# A minibinder against the F44 surface of a PTS EIIB domain

Target F44 offered a broad aromatic face at one end of the binding site. It belonged to a PTS EIIB type-4 domain-containing protein from Bacillota, and its helix continued as a nonpolar strip through L48, M49, V52, A55 and A56. Beside this strip lay the target's H16–G17 loop and a helix carrying L21.

Target sequence: MKARIELTRIDNRLVHGQVGLTWGSTLNIDTIVVVDNLTAASSFAQKLMQSVASAASRQIRFYTVHDFIRAYNDNTSHQKLFVVVQSPHEARLLVEAGIELKRVNVGNMHYEKGRVAFNRKVYLTQLDIEDINYMISQGTEVFYQDVPGSAVEKFSELDYETMKRRR

The binder had 71 residues and met this surface with two helices and nearby loops.

Starting design: MYNPNKMLTEEQYALLLIFIRFFETALFNAQNGLDDLSDEQRAETIAYAKEALAVLYKMKRRYLRQKRDAA

Modelled complex:
């Protein structure tokens, strides 16, 4: 028996404001799990996220991608997890490692030069698109939704050059 | 290890300011109806952001005091 991953969310800002509160309440989760190599290496970043998670009465844990894969495979807990990653690539690595991600929620991915728009809130690099397409090919439902109850936009296979031309 | 009696590095302080800005923006938008939140989600966000900012501002005031005392 493994812990259940109720949702995996991709958000460039990881855990801030609404994420820990609104999604956690809606999903009835036990623990927020941040899977991010840089955060796992920074005790101060962890303290900041811990402080804000505690303000919402949420448990939070931090892992590198590698350490999460190992802990998840060895885990006998029945906890309900809300996994948060900074980019599609971390989520892809979990799927490649054989962790079943039924649903991946694409949250905020801010504009930067060279990114193509999926919608007004989600801007993607070519690598982001390749990672999203990989997860879709493995049966993962990938969708945009900013907060619970807001508009849902499902992803189908993306093409960077086609999206770049649609501007 | 985070130690509140030890002055933050410039990089750690920059990260603290980023977190403060995230919550200040969320609070401002919620208070002024500039987000997609329901009324219930908005009230929760306001309360949560105020609580988080209180903790973060305490860290900021400690840093600024320590920096002033070290000068």
């Amino acid at each position: 028996m493994k812990a259940r991953i109720e949702l995996t969310r991709i958000d460039n800002r990881l855990v801030h404001g609404q994420v820990g509160l609104t999604w956690g309440s809606t999903l009835n989760i036990d623990t927020i799990v941040v899977v991010d190599n840089l955060t796992a290496a920074s005790s101060f970043a962890q303290k900041l996220m811990q402080s804000v998670a505690s303000a919402a009465s949420r448990q939070i844990r931090f892992y590198t991608v590698h350490d999460f894969i190992r802990a998840y495979n060895d885990n006998t807990s029945h906890q309900k997890l809300f996994v948060v990653v900074q980019s599609p690539h971390e989520a892809r690595l979990l799927v490649e490692a054989g962790i079943e991600l039924k649903r991946v929620n694409v949250g905020n991915m801010h504009y930067e030069k060279g990114r193509v728009a999926f919608n007004r809130k989600v801007y993607l690099t070519q690598l982001d698109i390749e990672d999203i397409n990989y997860m879709i090919s493995q049966g993962t439902e990938v969708f945009y939704q900013d907060v619970p109850g807001s508009a849902v936009e499902k992803f189908s296979e993306l093409d960077y050059e086609t999206m770049k031309r649609r501007r | 290890m985070y130690n509140p009696n030890k002055m933050l590095t410039e990089e750690q302080y920059a990260l603290l300011l980023i977190f403060i800005r995230f919550f200040e923006t969320a609070l401002f938008n919620a208070q002024n109806g500039l987000d997609d939140l329901s009324d219930e989600q908005r009230a929760e966000t306001i309360a949560y952001a105020k609580e988080a900012l209180a903790v973060l501002y305490k860290m900021k005031r400690r840093y600024l005091r320590q920096k002033r005392d070290a000068a």

Each mutant was made from the running best and compared with it. All structures and effects on binding were a model's predictions, presumably reasonable but never measured.

## The target's F44 and L48

The first mutant carried L8P, and its predicted binding deteriorated relative to the starting design. Binder L8, in the opening loop, had rested against target F44, whereas the mutant could not be placed reliably. Proline has a shorter reach and restricts the backbone, and either property may have disturbed the loop.

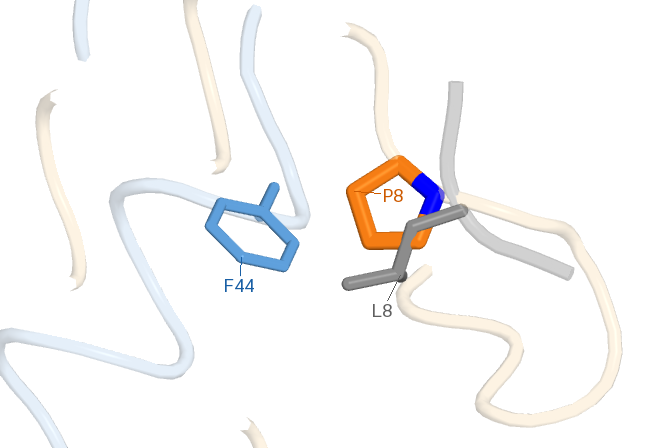
Binder change L8P beside target F44, with the old side chain in gray, the new one in orange and the target in blue. These views use one predicted model apiece and draw its polar contacts as dashes; some don't hold up in repeat predictions, and the text doesn't count them.

The computed affinity of the F19A mutant came out far behind the running best. Binder F19, on helix 1, had lain against target L48 and M49. No dependable pose emerged with alanine, whose methyl group was probably too small to cover that nonpolar surface.

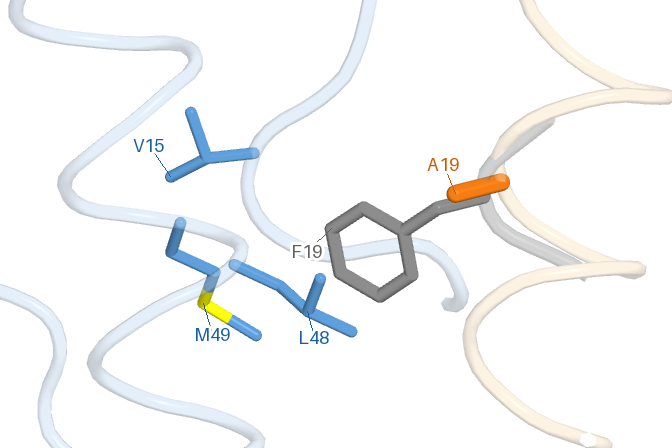
F19A laid onto the earlier design's pose, with target V15, L48 and M49.

Together, Y2E and Y48L pushed predicted binding downward. Binder Y2, in the opening loop, had touched target F44 and K47. Binder Y48, on helix 2, had spanned target G17, L21, V52, A55 and A56 and hydrogen-bonded to the V52 backbone. With both rings gone and the pose uncertain, neither change could be blamed alone.

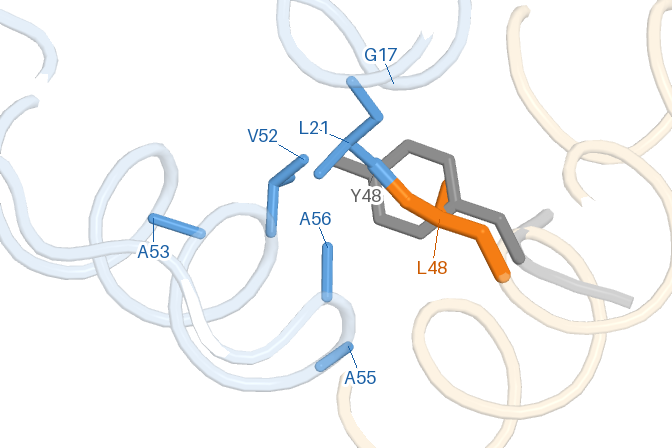
Y48L with target G17, L21, V52, A53, A55 and A56.

F19E left the binder's modelled hold much looser than that of the running best. A carboxylate replaced the ring that had met target L48 and M49, and the binder found no clear position. Burying a charge is costly, although the alanine result suggested that losing the ring was damaging enough.

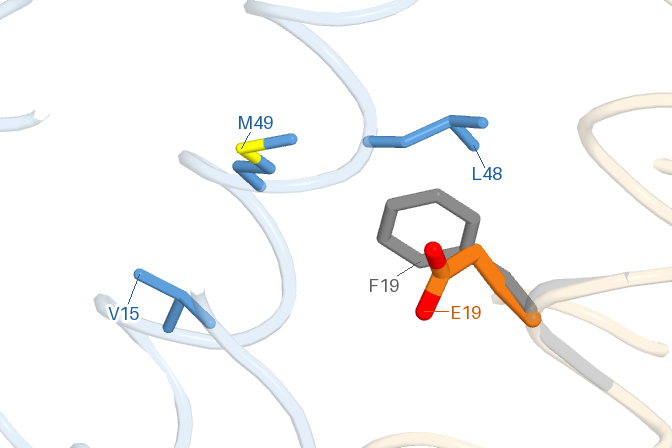
F19E superimposed on the earlier design's pose, near target V15, L48 and M49.

M59Q was predicted to weaken binding greatly. Binder M59, on helix 2, had leaned on target K47 and L48, and the mutant gave no trustworthy complex. Glutamine is about as long as methionine, so its polar amide was the likelier problem beside these carbon-rich side chains.

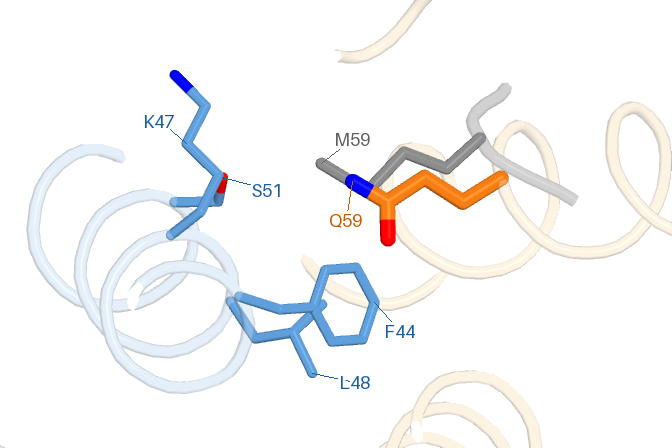
M59Q with target F44, K47, L48 and S51.

The Q12L mutant's predicted affinity was much lower than that of the running best. Binder Q12, on helix 1, had contacted target F44. Leucine would normally suit an aromatic neighbour, yet the pose became uncertain, and the contacts did not explain why.

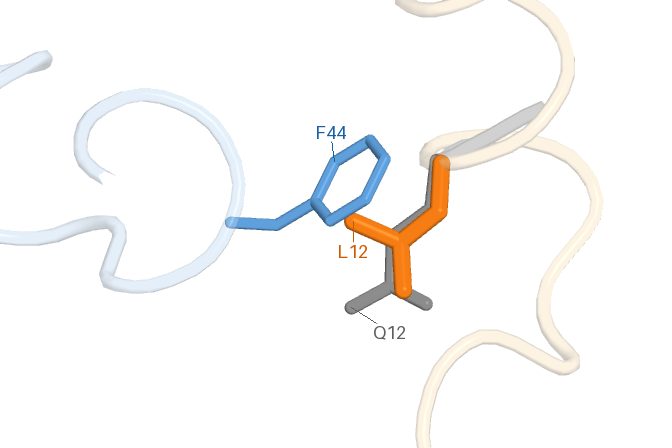
Q12L laid onto the earlier design's pose, beside target F44.

With Y2H and E44I, modelled binding deteriorated sharply. Binder Y2 had covered target F44 and K47, while binder E44, on helix 2, had touched target L21. Histidine offers a smaller ring and isoleucine removes a charge, but without a reliable pose or separate mutants their effects could not be untangled.

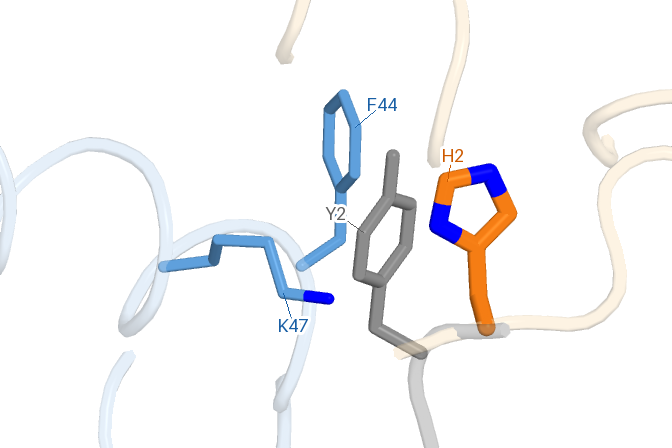
Y2H next to target F44 and K47.

## The target's V52 and the edges of the site

The expected affinity of the A52S mutant came out behind the running best. Binder A52, on helix 2, had sat against target V52. The mutant's placement was unclear, but the added hydroxyl may have lacked a partner beside the valine.

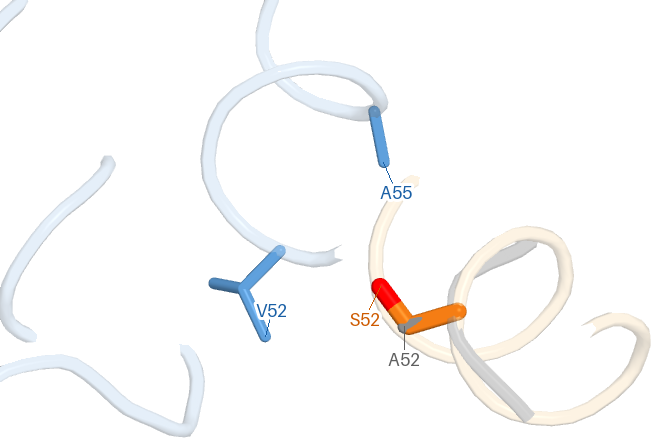
A52S with target V52 and A55.

The pair T45W and A52F pushed computed binding down. On helix 2, binder T45 had only grazed target Q18 and L21, while A52 had met target V52. Two large rings may have crowded the interface, though there was no credible pose in which to check this.

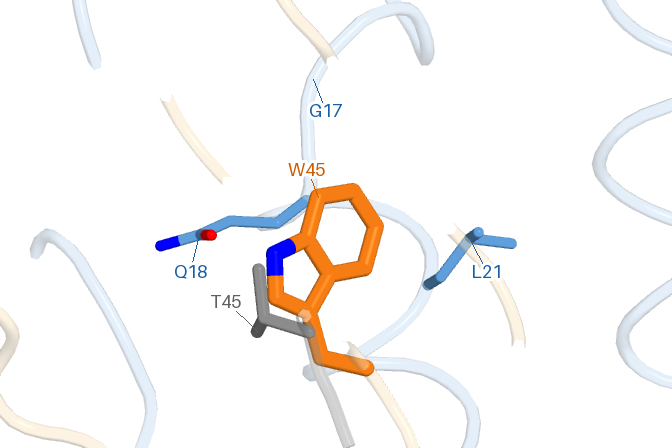
T45W near target G17, Q18 and L21.

Q12W with Q41M left the predicted hold far looser. Binder Q12 had adjoined target F44, and binder Q41, on helix 2, had touched target T22 and hydrogen-bonded to the backbone of P148. The mutant had no well-defined pose. Methionine's side chain could not donate that bond, but replacing Q12 alone had already been costly, so either change might have been responsible.

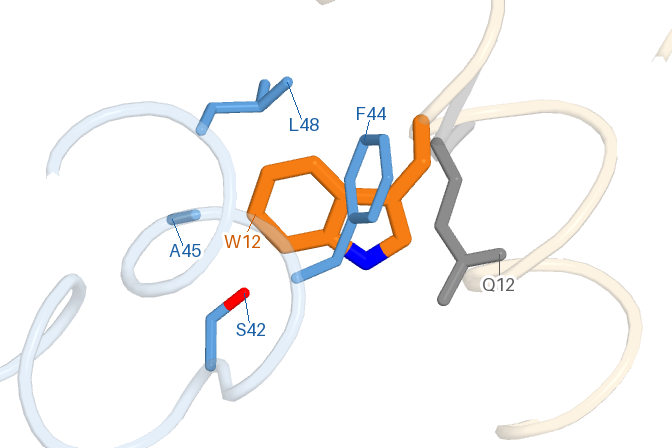
Q12W superimposed on the earlier design's pose, with target S42, F44, A45 and L48.

L56F was predicted to strengthen binding greatly. Binder L56, on helix 2, had scarcely reached target L48, whereas F56 lay across target L48, S51 and V52. The larger ring probably filled space that leucine had left open. Binder Y48 lost both its packing and its hydrogen bond with target V52, evidently an affordable trade. This mutant replaced the starting design as the running best.

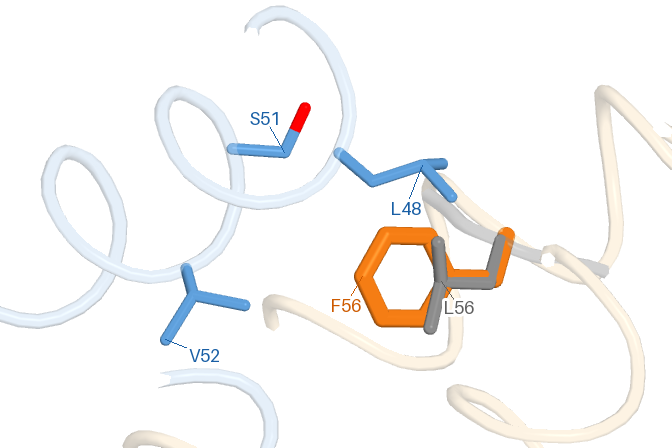
L56F with target L48, S51 and V52.

## The H16 loop and the neighbouring target helices

With F22L and E51I added, predicted affinity was about the same as that of the running best. Binder F22, on helix 1, had pressed against target R13 and H16, while leucine only brushed H16 and G17. Binder position 51, on helix 2, touched target A55 with either side chain. Elsewhere, binder F23 gained contact with target G17, and binder Q41 lost its packing against target T22. Gains and losses may have cancelled, and neither change was kept.

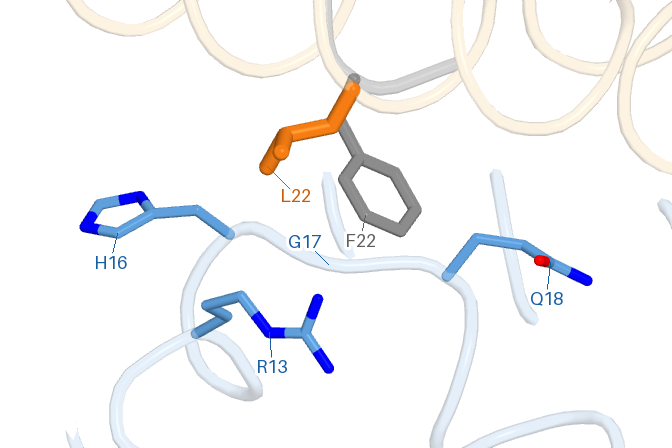
F22L beside target R13, H16, G17 and Q18.

For the mutant with Q12E and D69A, computed binding deteriorated. Binder E12 still touched target F44, and binder position 69, on helix 2, made no lasting target contact before or after. The contacts therefore gave no explanation. A charge beside the aromatic ring was a plausible cost, but an indirect effect of D69A remained possible.

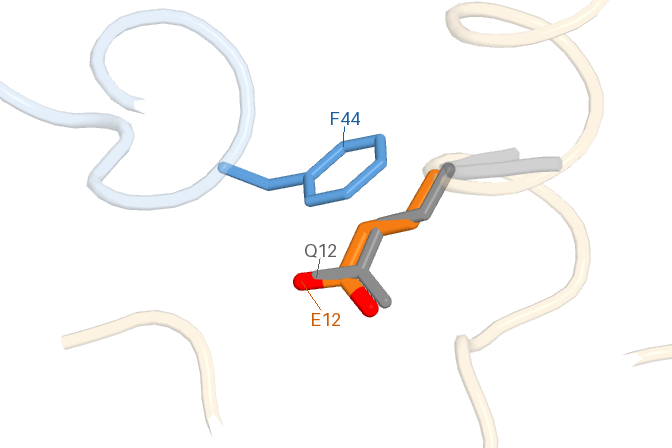
Q12E next to target F44.

The modelled affinity of the mutant carrying F19W and Y48W came out behind the running best. Binder W19 kept target L48, M49 and V52 but exchanged H16 for V15. Binder Y48 had by then rested only on target A55 and A56, whereas W48 added G17, Q18, L21 and V52, with a hydrogen bond to the V52 backbone. However, binder M1 lost its backbone hydrogen bond to target S43, and binder M59 lost target K47. The bulkier rings may have shifted the binder, offsetting their wider reach.

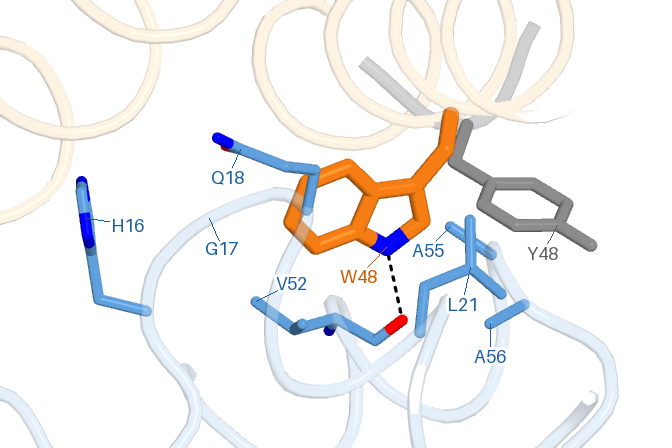
Y48W with target H16, G17, Q18, L21, V52, A55 and A56.

F23D drove predicted binding steeply downward. Binder F23, on helix 1, had bridged target H16 and V52. Aspartate instead hydrogen-bonded to the backbone of target G17, and the bond from binder M1 to target S43 disappeared. The new polar contact probably could not repay the loss of the ring and the cost of drawing a charge out of water.

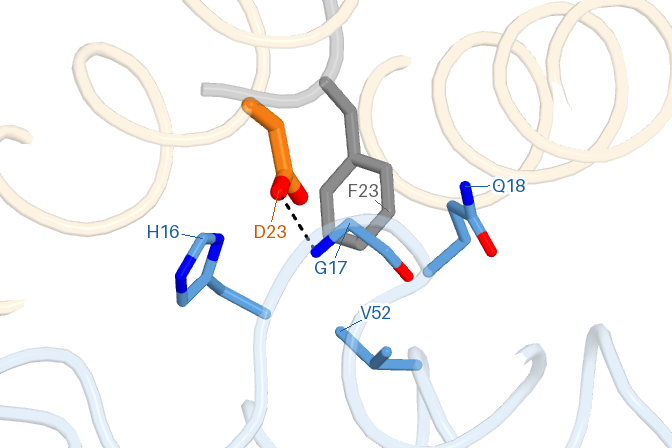
F23D among target H16, G17, Q18 and V52.

Y48V with E51K left the predicted hold much tighter than that of the running best. Binder V48 kept target A55 and A56 and added L21, while binder K51 touched target A55 as glutamate had. Binder F22, F23 and T45 also settled against target L21, although binder M1 lost its bond to target S43. The smaller valine may have let both helices close around L21, but its contribution was not separated from the charge reversal at position 51. Both changes were carried forward.

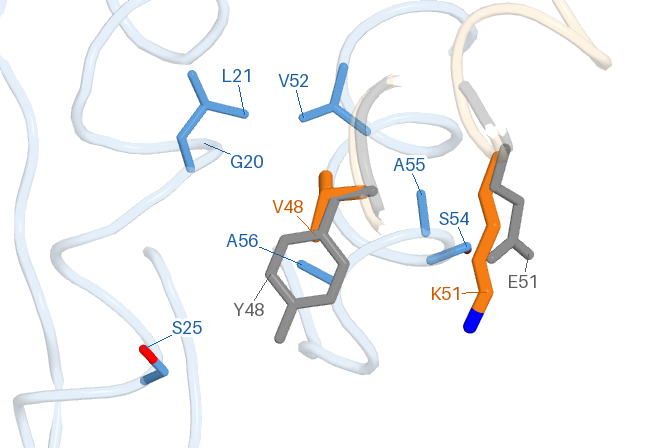
Y48V and E51K with target G20, L21, S25, V52, S54, A55 and A56.

## The whole interface

The best design overall combined L56F, Y48V and E51K. It was predicted to bind far better than the start, with a confidently modelled interface.

Final design: MYNPNKMLTEEQYALLLIFIRFFETALFNAQNGLDDLSDEQRAETIAVAKKALAVFYKMKRRYLRQKRDAA

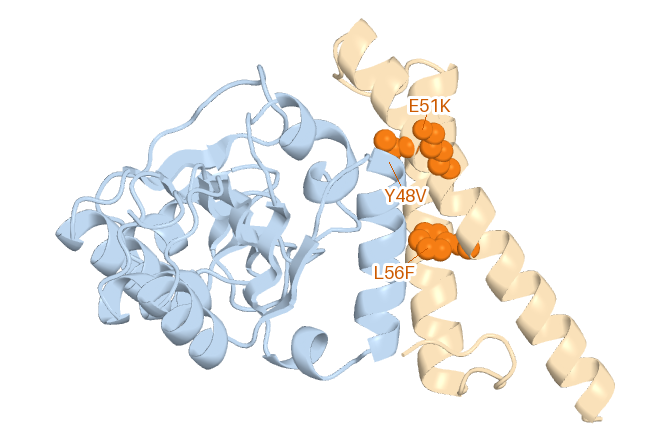
The final complex, with the target in pale blue, the binder in pale orange and the side chains changed by Y48V, E51K and L56F as orange spheres.

The predictions favored nonpolar cover along the target's L48–V52 strip, supplied by phenylalanines at binder positions 19, 23 and 56 and methionine at 59. Near target L21 and A55, they favored compact valine at binder position 48 paired with lysine at 51. Around target F44, they favored keeping binder L8 and the neutral, polar Q12. Binder Y2 also stayed against F44, and binder Q41 and E44 hydrogen-bonded to target P148 and S25, respectively, although these three were changed only in double mutants.

The predictions disfavored acidic residues at binder positions 19 and 23, alanine at 19, polar replacements at 52 and 59, proline at 8 and leucine at 12. Every tryptophan-bearing mutant also fell behind, though each carried two changes. The clearest predicted benefit from added bulk came at position 56, where the original side chain had barely reached the target's nonpolar surface.